A binder for this site on the DUF3055 family protein from Radiobacillus faces a chemically mixed surface. Across a patch made mostly of strands and loops, lysines and arginines lie among tyrosines, acidic side chains and backbone groups, and any polar group that the binder covers must give up water in exchange for whatever partner it is offered. The binder here is a nanobody of 114 residues. All structures and outcomes below are computed, so statements about binding are a model's predictions and not measurements.

Target sequence, possibly one domain of the protein: MEANEMGKSFLEDKHIQIPARKVSFKGKYYRYDLLVVEEKEEDGNRIVLDLNGNRFTHMKLEDVEKEGFLEHALQLTEIEAEDIKPFLREILS

Starting nanobody: QVQLVETGGGLVQPGGSLRLSCTASGFTYPIYAMTWYRQAPGKQRELVAVINTDDGDTNYTDSVRGRFTISRDNTKNMVYLQMNSLKPEDTAVYYCNVNRDSSWGQGTQVTVSS

This is the structural model for those sequences.
């Protein structure tokens, strides 16, 4: 199928509704506002968005404990990563 | 609009000391944390120290622990960073921040050189 010179074609175009959990909490130092897509992806990951940092990642519970994961995936400092872990353990469990 | 003004930087020899100050104004929300960051040329901005404004609890990145002290004057909306035993690797522009806010000041340059 070819797009004509007046148009374009999407490879996929679906309107969906997807359950998401919006949570706000204060860790030891900072406030965090997250949006978590509740439906798991095929690999078991969920999409987790850090609304304050404008970052998101695909992750599952076991990733929370991996050294450096949160820092890299969400561009967090070590202090921020330790701050958020207890809440992510609960959210992803 | 949040405004952050950092002062107190300068040129100092290794082993020397500096005290940085930050005044925060224009915020419309409660301040629950004040943080010092630093950024050396070509590197990412890194956290140096944080203070919890409710209980005064502090934390530091490992490379400055025992040498730097963050403190706060609640009556003046000021935060300080006392930097002792300075090393060349502490050379950076230092920034303060409140609550992980997206606003930044111009920073204050600290240069540690013989």
């Amino acid at each position: 199928m070819e797009a004509n010179e007046m148009g374009k074609s999407f490879l996929e175009d679906k309107h969906i509704q997807i359950p998401a959990r919006k949570v706000s909490f204060k860790g030891k130092y900072y406030r965090y506002d997250l949006l978590v897509v509740e439906e798991k992806e095929e690999d078991g990951n969920r999409i987790v968005l850090d609304l304050n940092g404008n970052r998101f990642t695909h992750m599952k519970l076991e990733d929370v404990e991996k050294e450096g994961f949160l820092e890299h995936a969400l561009q967090l400092t070590e202090i921020e990563a330790e701050d958020i872990k207890p809440f992510l353990r609960e959210i992803l469990s | 609009q949040v405004q952050l003004v950092e002062t107190g930087g300068g040129l100092v020899q290794p082993g020397g000391s500096l005290r940085l100050s930050c005044t925060a104004s224009g915020f419309t929300y409660p301040i629950y944390a004040m943080t010092w960051y630093r950024q050396a040329p070509g590197k990412q901005r890194e956290l140096v120290a944080v203070i919890n404004t409710d209980d005064g609890d502090t934390n530091y990145t490992d490379s400055v622990r025992g040498r730097f002290t963050i403190s706060r004057d609640n009556t003046k909306n000021m935060v300080y960073l006392q930097m002792n035993s300075l090393k060349p690797e502490d050379t950076a522009v230092y920034y303060c921040n409140v609550n992980r806010d997206s606003s930044w000041g111009q920073g204050t340059q600290v240069t540690v050189s013989s």

Residues are numbered sequentially along each chain, without an antibody numbering scheme, and every replacement is made in the binder. In the starting model, the binder's CDR1 lies against target Lys26, Tyr29, Tyr30 and Arg31, while aspartates in CDR2 pair with target Lys26 and Lys28. Binder Arg100, in CDR3, forms salt bridges with target Asp50 and Glu80. Each design is built on and compared with the current lead, which is initially this starting nanobody.

Ala33→Gln, in CDR1, is expected to enhance affinity. The alanine rests against target Tyr29 and Tyr30, whereas the glutamine lies along Tyr30 and Arg31 and forms a hydrogen bond to the Arg31 backbone. The pose shifts as well. Binder Tyr32 leaves target Lys26 and gains Asp33 and Leu51, binder Tyr37 takes over from Thr35 in hydrogen bonding to target Tyr30, and binder Leu47 loses target Thr77. A flexible side chain ending in an amide can plausibly reach a backbone group that a methyl cannot, although the benefit may come from the whole rearrangement. This design becomes the current lead.

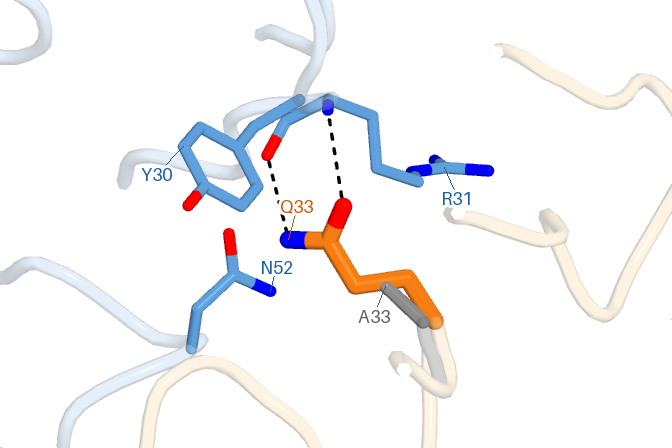
Ala33→Gln with the old binder laid onto the new pose, showing the old side chain in gray, the new one in orange, and target Tyr30, Arg31 and Asn52 in blue. The close-ups each come from a single predicted structure, whose polar contacts are dashed; a bond that most other predictions lack is treated as absent in the text.

Asp54→Met + Ser102→Gln is expected to reduce affinity sharply. In the current lead, Asp54 of CDR2 forms a salt bridge with target Arg31, which the uncharged methionine only grazes. In CDR3, Ser102 has no consistent contact, and the glutamine reaches target Gln75. Binder Gln33 also loses its contact with target Tyr30. Placing a hydrophobic side chain beside a charged one may be costly, but the two replacements cannot be separated in this design.

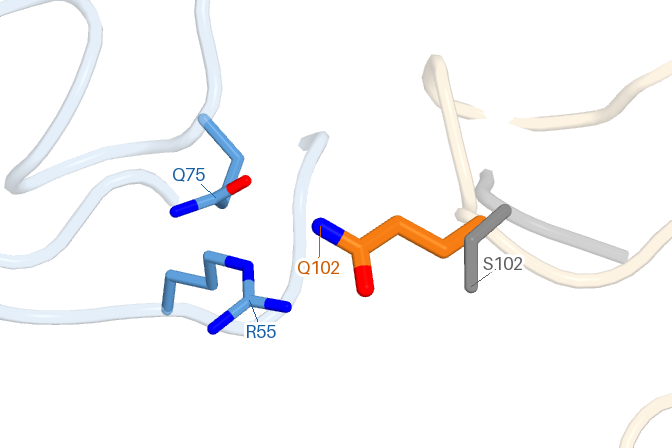
Ser102→Gln, shown with target Arg55 and Gln75.

A large reduction in affinity is also expected for Asp54→Met + Asn59→Met. These CDR2 replacements remove the aspartate that pairs with target Arg31 and the asparagine that sits against target Tyr29. The model cannot place the variant with confidence, so no new contacts can be described. Met54 is common to this design and the previous one, which makes it a suspect, but it is never examined alone.

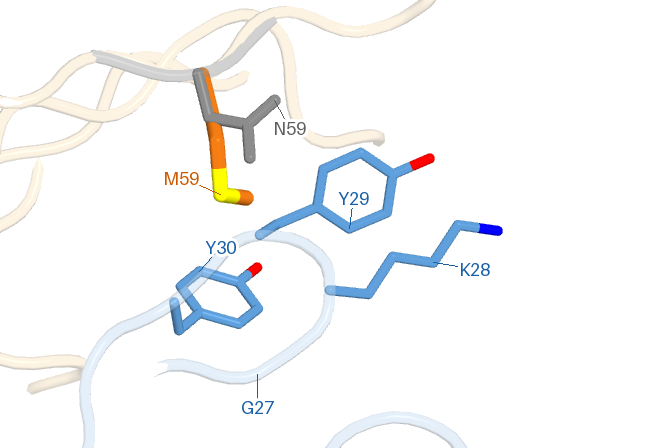
Asn59→Met, with the variant laid onto the earlier design's pose, beside target Gly27, Lys28, Tyr29 and Tyr30.

Asn99→Ser, in CDR3, is expected to reduce affinity. Both side chains touch target Asn52, and binder Tyr32 now touches it too. The neighbouring binder Arg100 loses its contact with target Tyr30, although it also escapes the like charge of target Arg55. The asparagine may help to position this part of the loop, but the contacts offer no clear explanation.

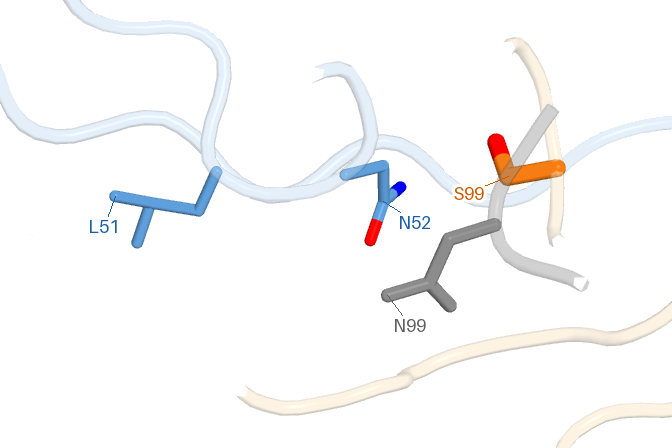
Asn99→Ser, shown with target Leu51 and Asn52.

With Gln33→Trp, affinity is expected to fall steeply. The glutamine fits against target Tyr30 and Arg31 and bonds to the Arg31 backbone, while the tryptophan variant yields no reliable binding arrangement. A large, rigid indole probably cannot occupy the same space or reproduce the amide's hydrogen bonding, even with an aromatic target residue nearby.

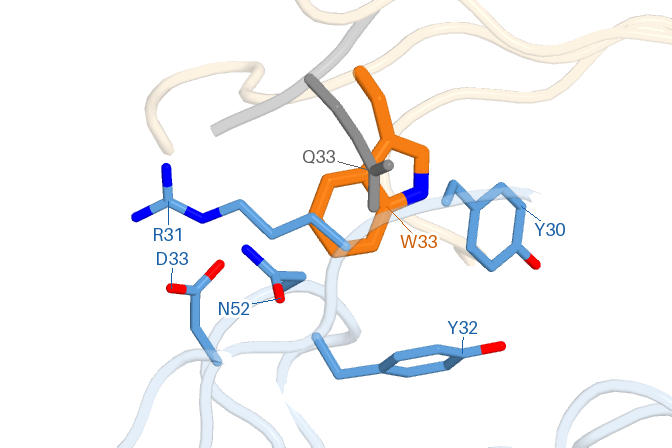
Gln33→Trp, shown with target Tyr30, Arg31, Tyr32, Asp33 and Asn52.

Val50→Thr + Asp55→Pro, both in CDR2, is expected to reduce affinity greatly. Val50 touches target Tyr29 and Tyr30, and the similarly shaped threonine stays against Tyr30 while hydrogen bonding to the Tyr29 backbone. Asp55 forms a salt bridge with target Lys26, whereas the proline makes no lasting contact. The bridge from binder Asp54 to target Arg31 disappears too. Lost charge and a constrained loop backbone are plausible causes, although a cost from the more polar residue at position 50 cannot be excluded.

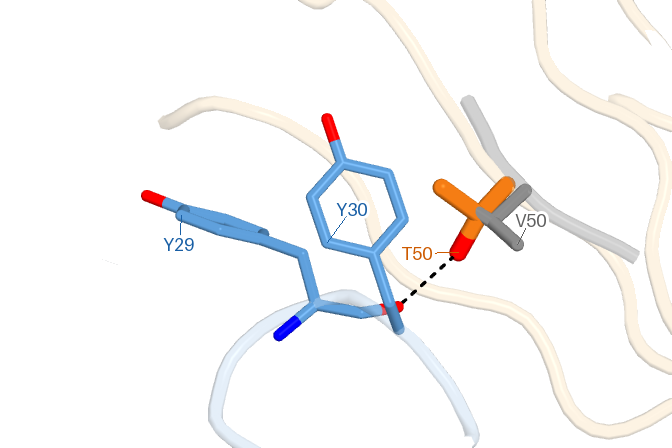
Val50→Thr, shown with target Tyr29 and Tyr30.

Reduced affinity is expected for Asp57→Ser. This CDR2 aspartate forms a salt bridge with target Lys26, and the short, neutral serine hardly reaches the lysine. Binder Asn52 also loses contact with target Arg31. Because the replacement is made alone, it suggests that the carboxylate at position 57 matters even with binder Asp55 available to the same lysine.

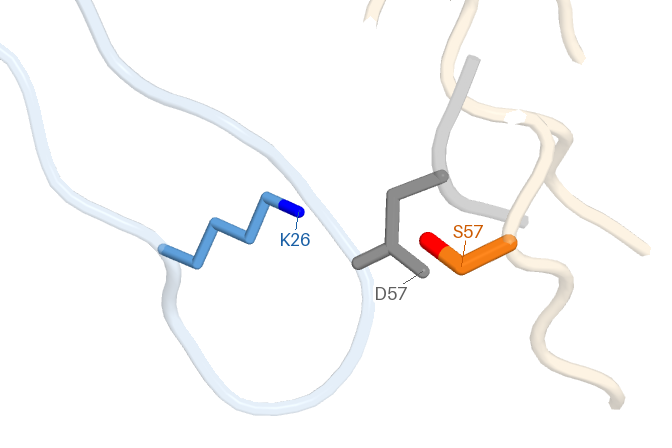
Asp57→Ser, shown with target Lys26.

Asp54→Gly is expected to leave affinity about the same. The salt bridge to target Arg31 is lost, and the glycine makes only marginal contact there. An ion pair can contribute little when its attraction merely repays the cost of removing water from both charges, which may be the case here. The loss of this bridge therefore seems insufficient to explain the designs containing Met54. The current lead retains Asp54.

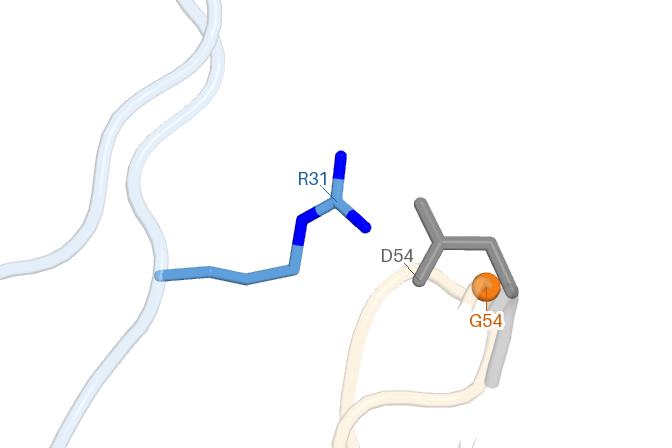
Asp54→Gly, shown with target Arg31.

For Asn59→Tyr, in CDR2, the expectation is reduced affinity. The new ring lies against target Tyr29, as the asparagine does, but contacts are lost elsewhere: binder Tyr32 with target Leu51, binder Gln33 with target Arg31, and binder Leu47 with target Tyr29. The larger side chain may be accommodated only by displacing the binder from its other partners.

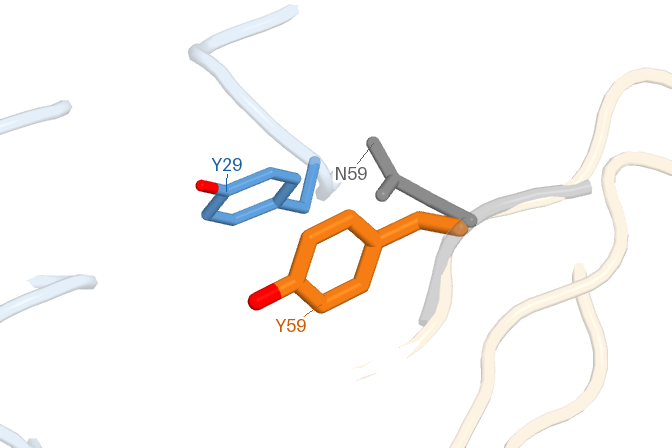
Asn59→Tyr, with the old binder laid onto the new pose, beside target Tyr29.

Asn52→Trp, also in CDR2, is expected to reduce affinity. The binder's asparagine touches only target Arg31, while the tryptophan spreads across Lys26, Tyr29, Tyr30 and Arg31. Binder Gln33 gains a hydrogen bond to the target Tyr29 backbone, and binder Tyr37 gains contact with target Tyr30. However, Gln33 no longer lies along Arg31, and binder Tyr32 and Val50 lose target Leu51 and Tyr30, respectively. The indole's broad footprint appears to come at the expense of its neighbours' fit.

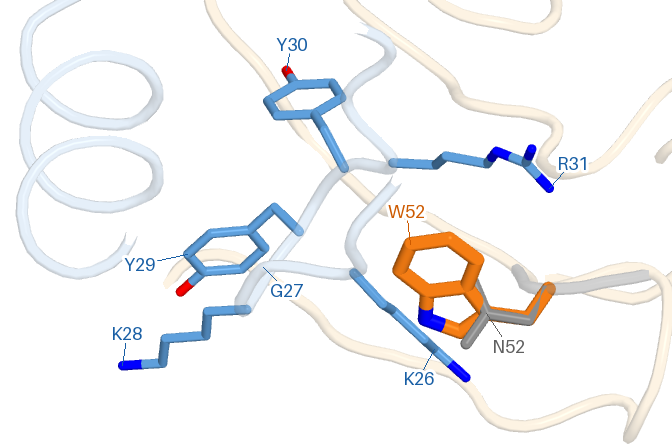
Asn52→Trp, with the old binder laid onto the new pose, beside target residues Lys26 through Arg31.

Affinity is expected to decrease with Gln33→Ser. The serine touches target Tyr29 and Tyr30 and hydrogen bonds to the Tyr29 backbone, in place of the glutamine's bond to the Arg31 backbone. The pose shifts and starting contacts return: binder Tyr32 with target Lys26, binder Thr35 with target Tyr30, and binder Leu47 with target Thr77. The contacts that binder Tyr32 and Tyr37 acquire with Gln33 are lost. Serine thus resembles the original alanine, suggesting that the position needs reach as well as polarity.

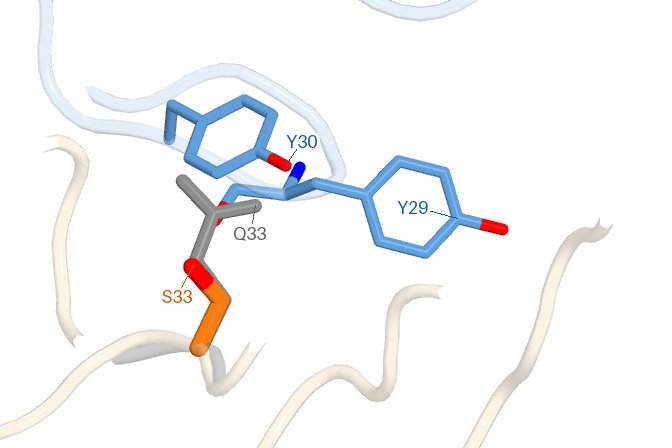
Gln33→Ser, with the old binder laid onto the new pose, beside target Tyr29 and Tyr30.

Asn52→Asp + Ser102→Gln is expected to enhance affinity. At binder position 52, simple contact with target Arg31 gives way to salt bridges with both Lys26 and Arg31, with almost no change in side-chain size. Gln102 only brushes target Gln75, where the serine has no consistent partner. The contacts make the added negative charge the likelier explanation, but neither replacement is tested alone. Both are carried forward in the current lead.

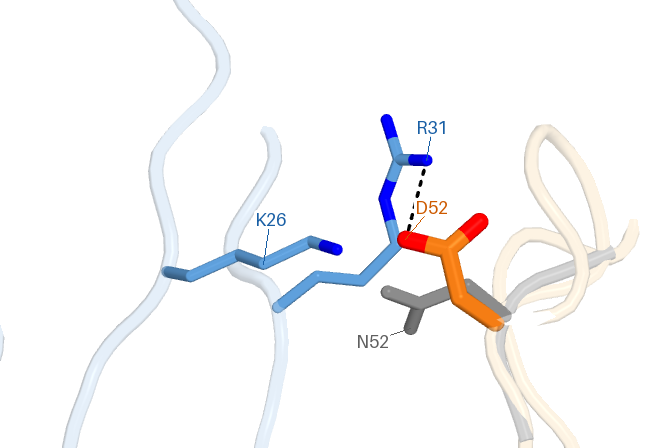
Asn52→Asp, shown with target Lys26 and Arg31.

Asp57→Arg is expected to reduce affinity. The arginine still touches target Lys26, but it puts a positive charge close to the lysine where the aspartate forms a salt bridge. Together with the serine result, this suggests that the position favors a negative charge and that contact alone is no substitute.

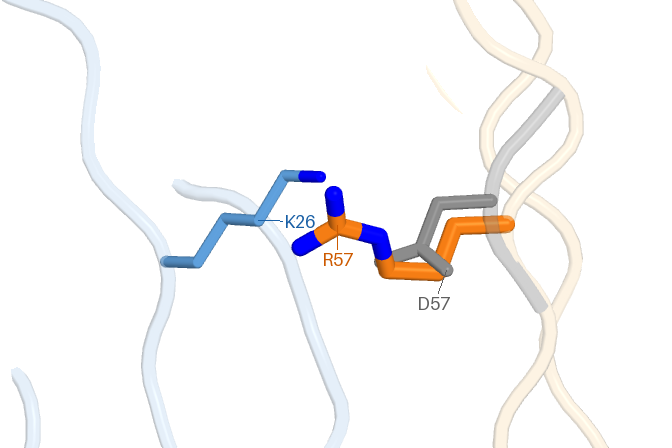
Asp57→Arg, shown with target Lys26.

Enhanced affinity is expected from Thr35→Pro, in CDR1. The threonine rests against target Tyr30, which the proline scarcely touches, and the gains appear elsewhere. Binder Thr61, in the framework, meets target Tyr29, and binder Arg100 settles against target Asn52 with a hydrogen bond between their backbones. Meanwhile, binder Val50 loses target Tyr30, and Arg100 loses its salt bridge to target Glu80. Proline restricts backbone geometry and may act by adjusting how the binder sits, since its own contact does not explain the result. This design becomes the current lead.

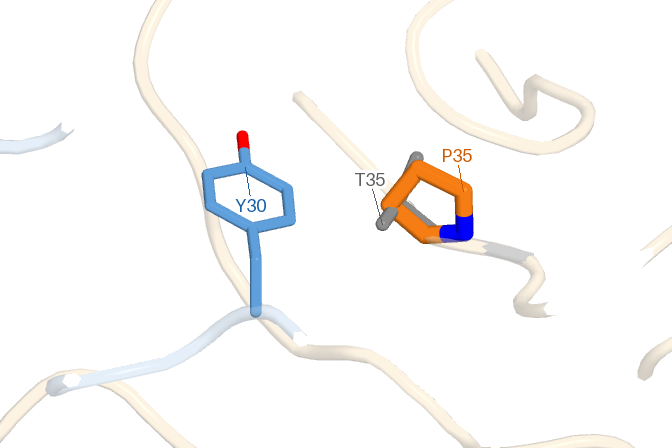
Thr35→Pro, shown with target Tyr30.

Tyr32→Leu, in CDR1, is expected to reduce affinity. The binder's tyrosine spans target Arg31, Asp33 and Leu51, whereas the leucine retains only Asp33. Binder Gln33 loses the hydrogen bond that it makes to target Asn52 in the current lead, and binder Val50 exchanges target Tyr29 for Tyr30. A broad ring with a polar tip seems better suited to this mix of charged and nonpolar neighbours than a shorter, branched hydrocarbon.

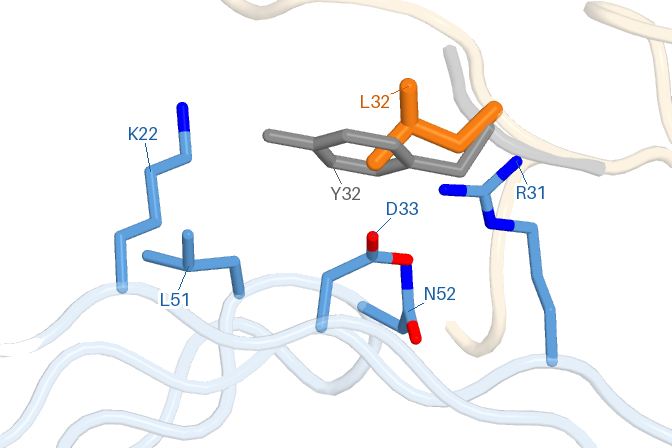
Tyr32→Leu, shown with target Lys22, Arg31, Asp33, Leu51 and Asn52.

The CDR1 pair Tyr29→His + Pro35→Phe is likewise expected to reduce affinity. Binder position 29 makes only glancing contact with target Asn54 in either form. Phe35 lies against target Tyr30 more fully than the proline does. Binder Gln33 and Asn59 gain hydrogen bonds to the target backbone, and binder Arg100 recovers target Glu80. Against this, binder Tyr32 loses target Asp33, binder Gln33 loses its bond to target Asn52, and binder Asp52 loses its bridge to target Arg31. The phenyl ring may push the interface out of its preferred arrangement, though the histidine could also contribute.

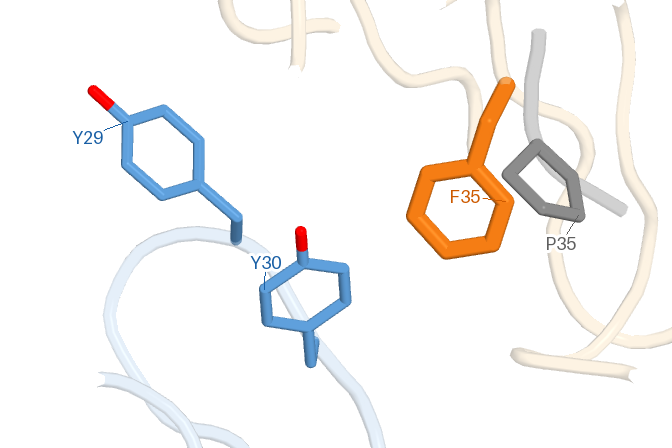
Pro35→Phe, shown with target Tyr29 and Tyr30.

A substantial reduction in affinity is expected with Asp57→Thr + Asn99→Asp. Thr57 offers target Lys26 a hydrogen bond in place of a salt bridge. Asp99 keeps the asparagine's contact with target Asn52 and adds a hydrogen bond, but brings a negative charge close to target Asp33. Binder Gln33 loses its bond to target Asn52, binder Val50 loses target Tyr29, and binder Asn59 loses its bond to that tyrosine's backbone. Weaker attraction at one position and repulsion at the other could both contribute, and their shares are unresolved.

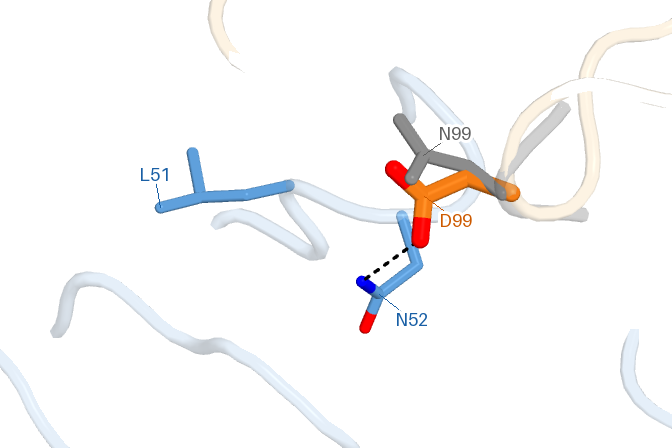
Asn99→Asp, shown with target Leu51 and Asn52.

Gln33→Ser, now made in the lead containing Pro35, Asp52 and Gln102, is expected to reduce affinity severely. The serine keeps contact with target Arg31 but loses Tyr30 and the hydrogen bonds to the Arg31 backbone and target Asn52. Binder Asp52 still touches Arg31 but no longer forms a salt bridge with it. Binder Val50 loses target Tyr29, while binder Asn59 gains a bond to the target Lys28 backbone. The penalty is larger than in the earlier background, perhaps because more of the interface now depends on the glutamine.

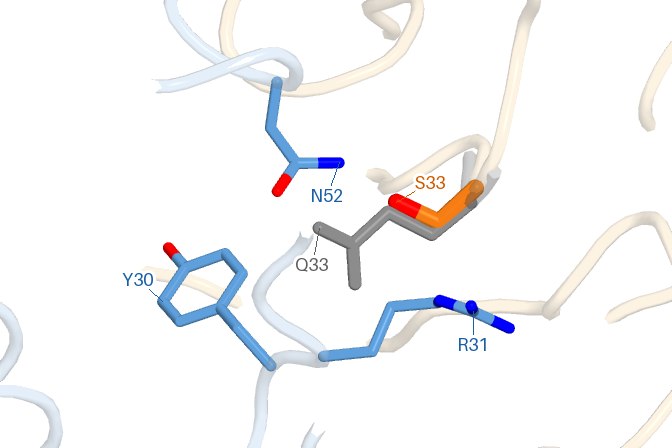
Gln33→Ser, shown with target Tyr30, Arg31 and Asn52.

No appreciable change in affinity is expected from Asp54→Gln. The glutamine lies against target Arg31 without forming a salt bridge, and binder Asp52 adds close contact to its own ion pair with that arginine. As with glycine, the charge at position 54 appears dispensable. The current lead is unchanged.

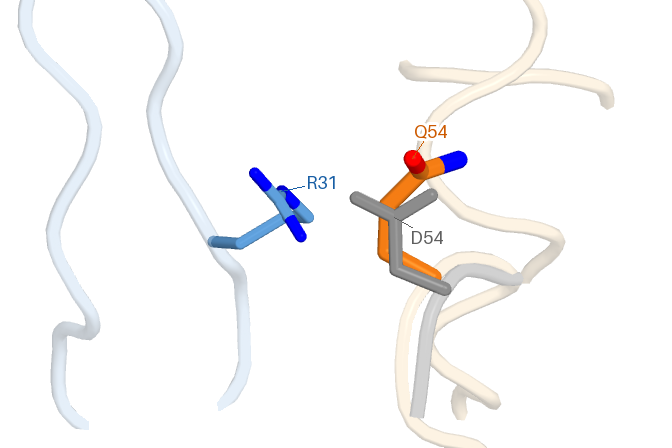
Asp54→Gln, shown with target Arg31.

The best design overall carries Ala33→Gln + Thr35→Pro + Asn52→Asp + Ser102→Gln. It is expected to have much higher affinity than the starting nanobody, with moderate confidence in the modelled interface.

Final nanobody: QVQLVETGGGLVQPGGSLRLSCTASGFTYPIYQMPWYRQAPGKQRELVAVIDTDDGDTNYTDSVRGRFTISRDNTKNMVYLQMNSLKPEDTAVYYCNVNRDQSWGQGTQVTVSS

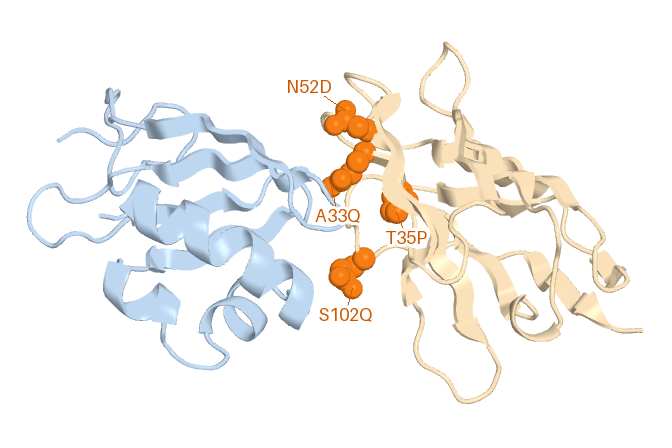
The whole final complex, with the target in pale blue, the binder in pale orange, and side chains that differ from the start as orange spheres.

The predictions favor a binder that fits closely along target Tyr29, Tyr30 and Arg31. Position 33 is central and prefers glutamine, whose amide reaches the Arg31 backbone and target Asn52, over shorter or much bulkier side chains. Beside it, tyrosine is favored over leucine at position 32, and proline over threonine at position 35, apparently for an indirect reason. Binder Tyr37, Leu47, Val50, Asn59 and Thr61 surround target Tyr29 and Tyr30, and Arg100 pairs with target Asp50, although of these only Asn59 is varied alone.

Negative charge is favored where CDR2 faces target Lys26 and Arg31. The evidence is clearest for Asp57, comes from paired replacements for Asp52 and Asp55, and does not extend to position 54, which tolerates glycine or glutamine. Position 99, near target Asp33, does best with its neutral asparagine. The predictions argue against large aromatic side chains at positions 33, 52 and 59 and against positive charge at 57. Less certainly, they also disfavor phenylalanine at 35, methionine at 54, proline at 55 and aspartate at 99.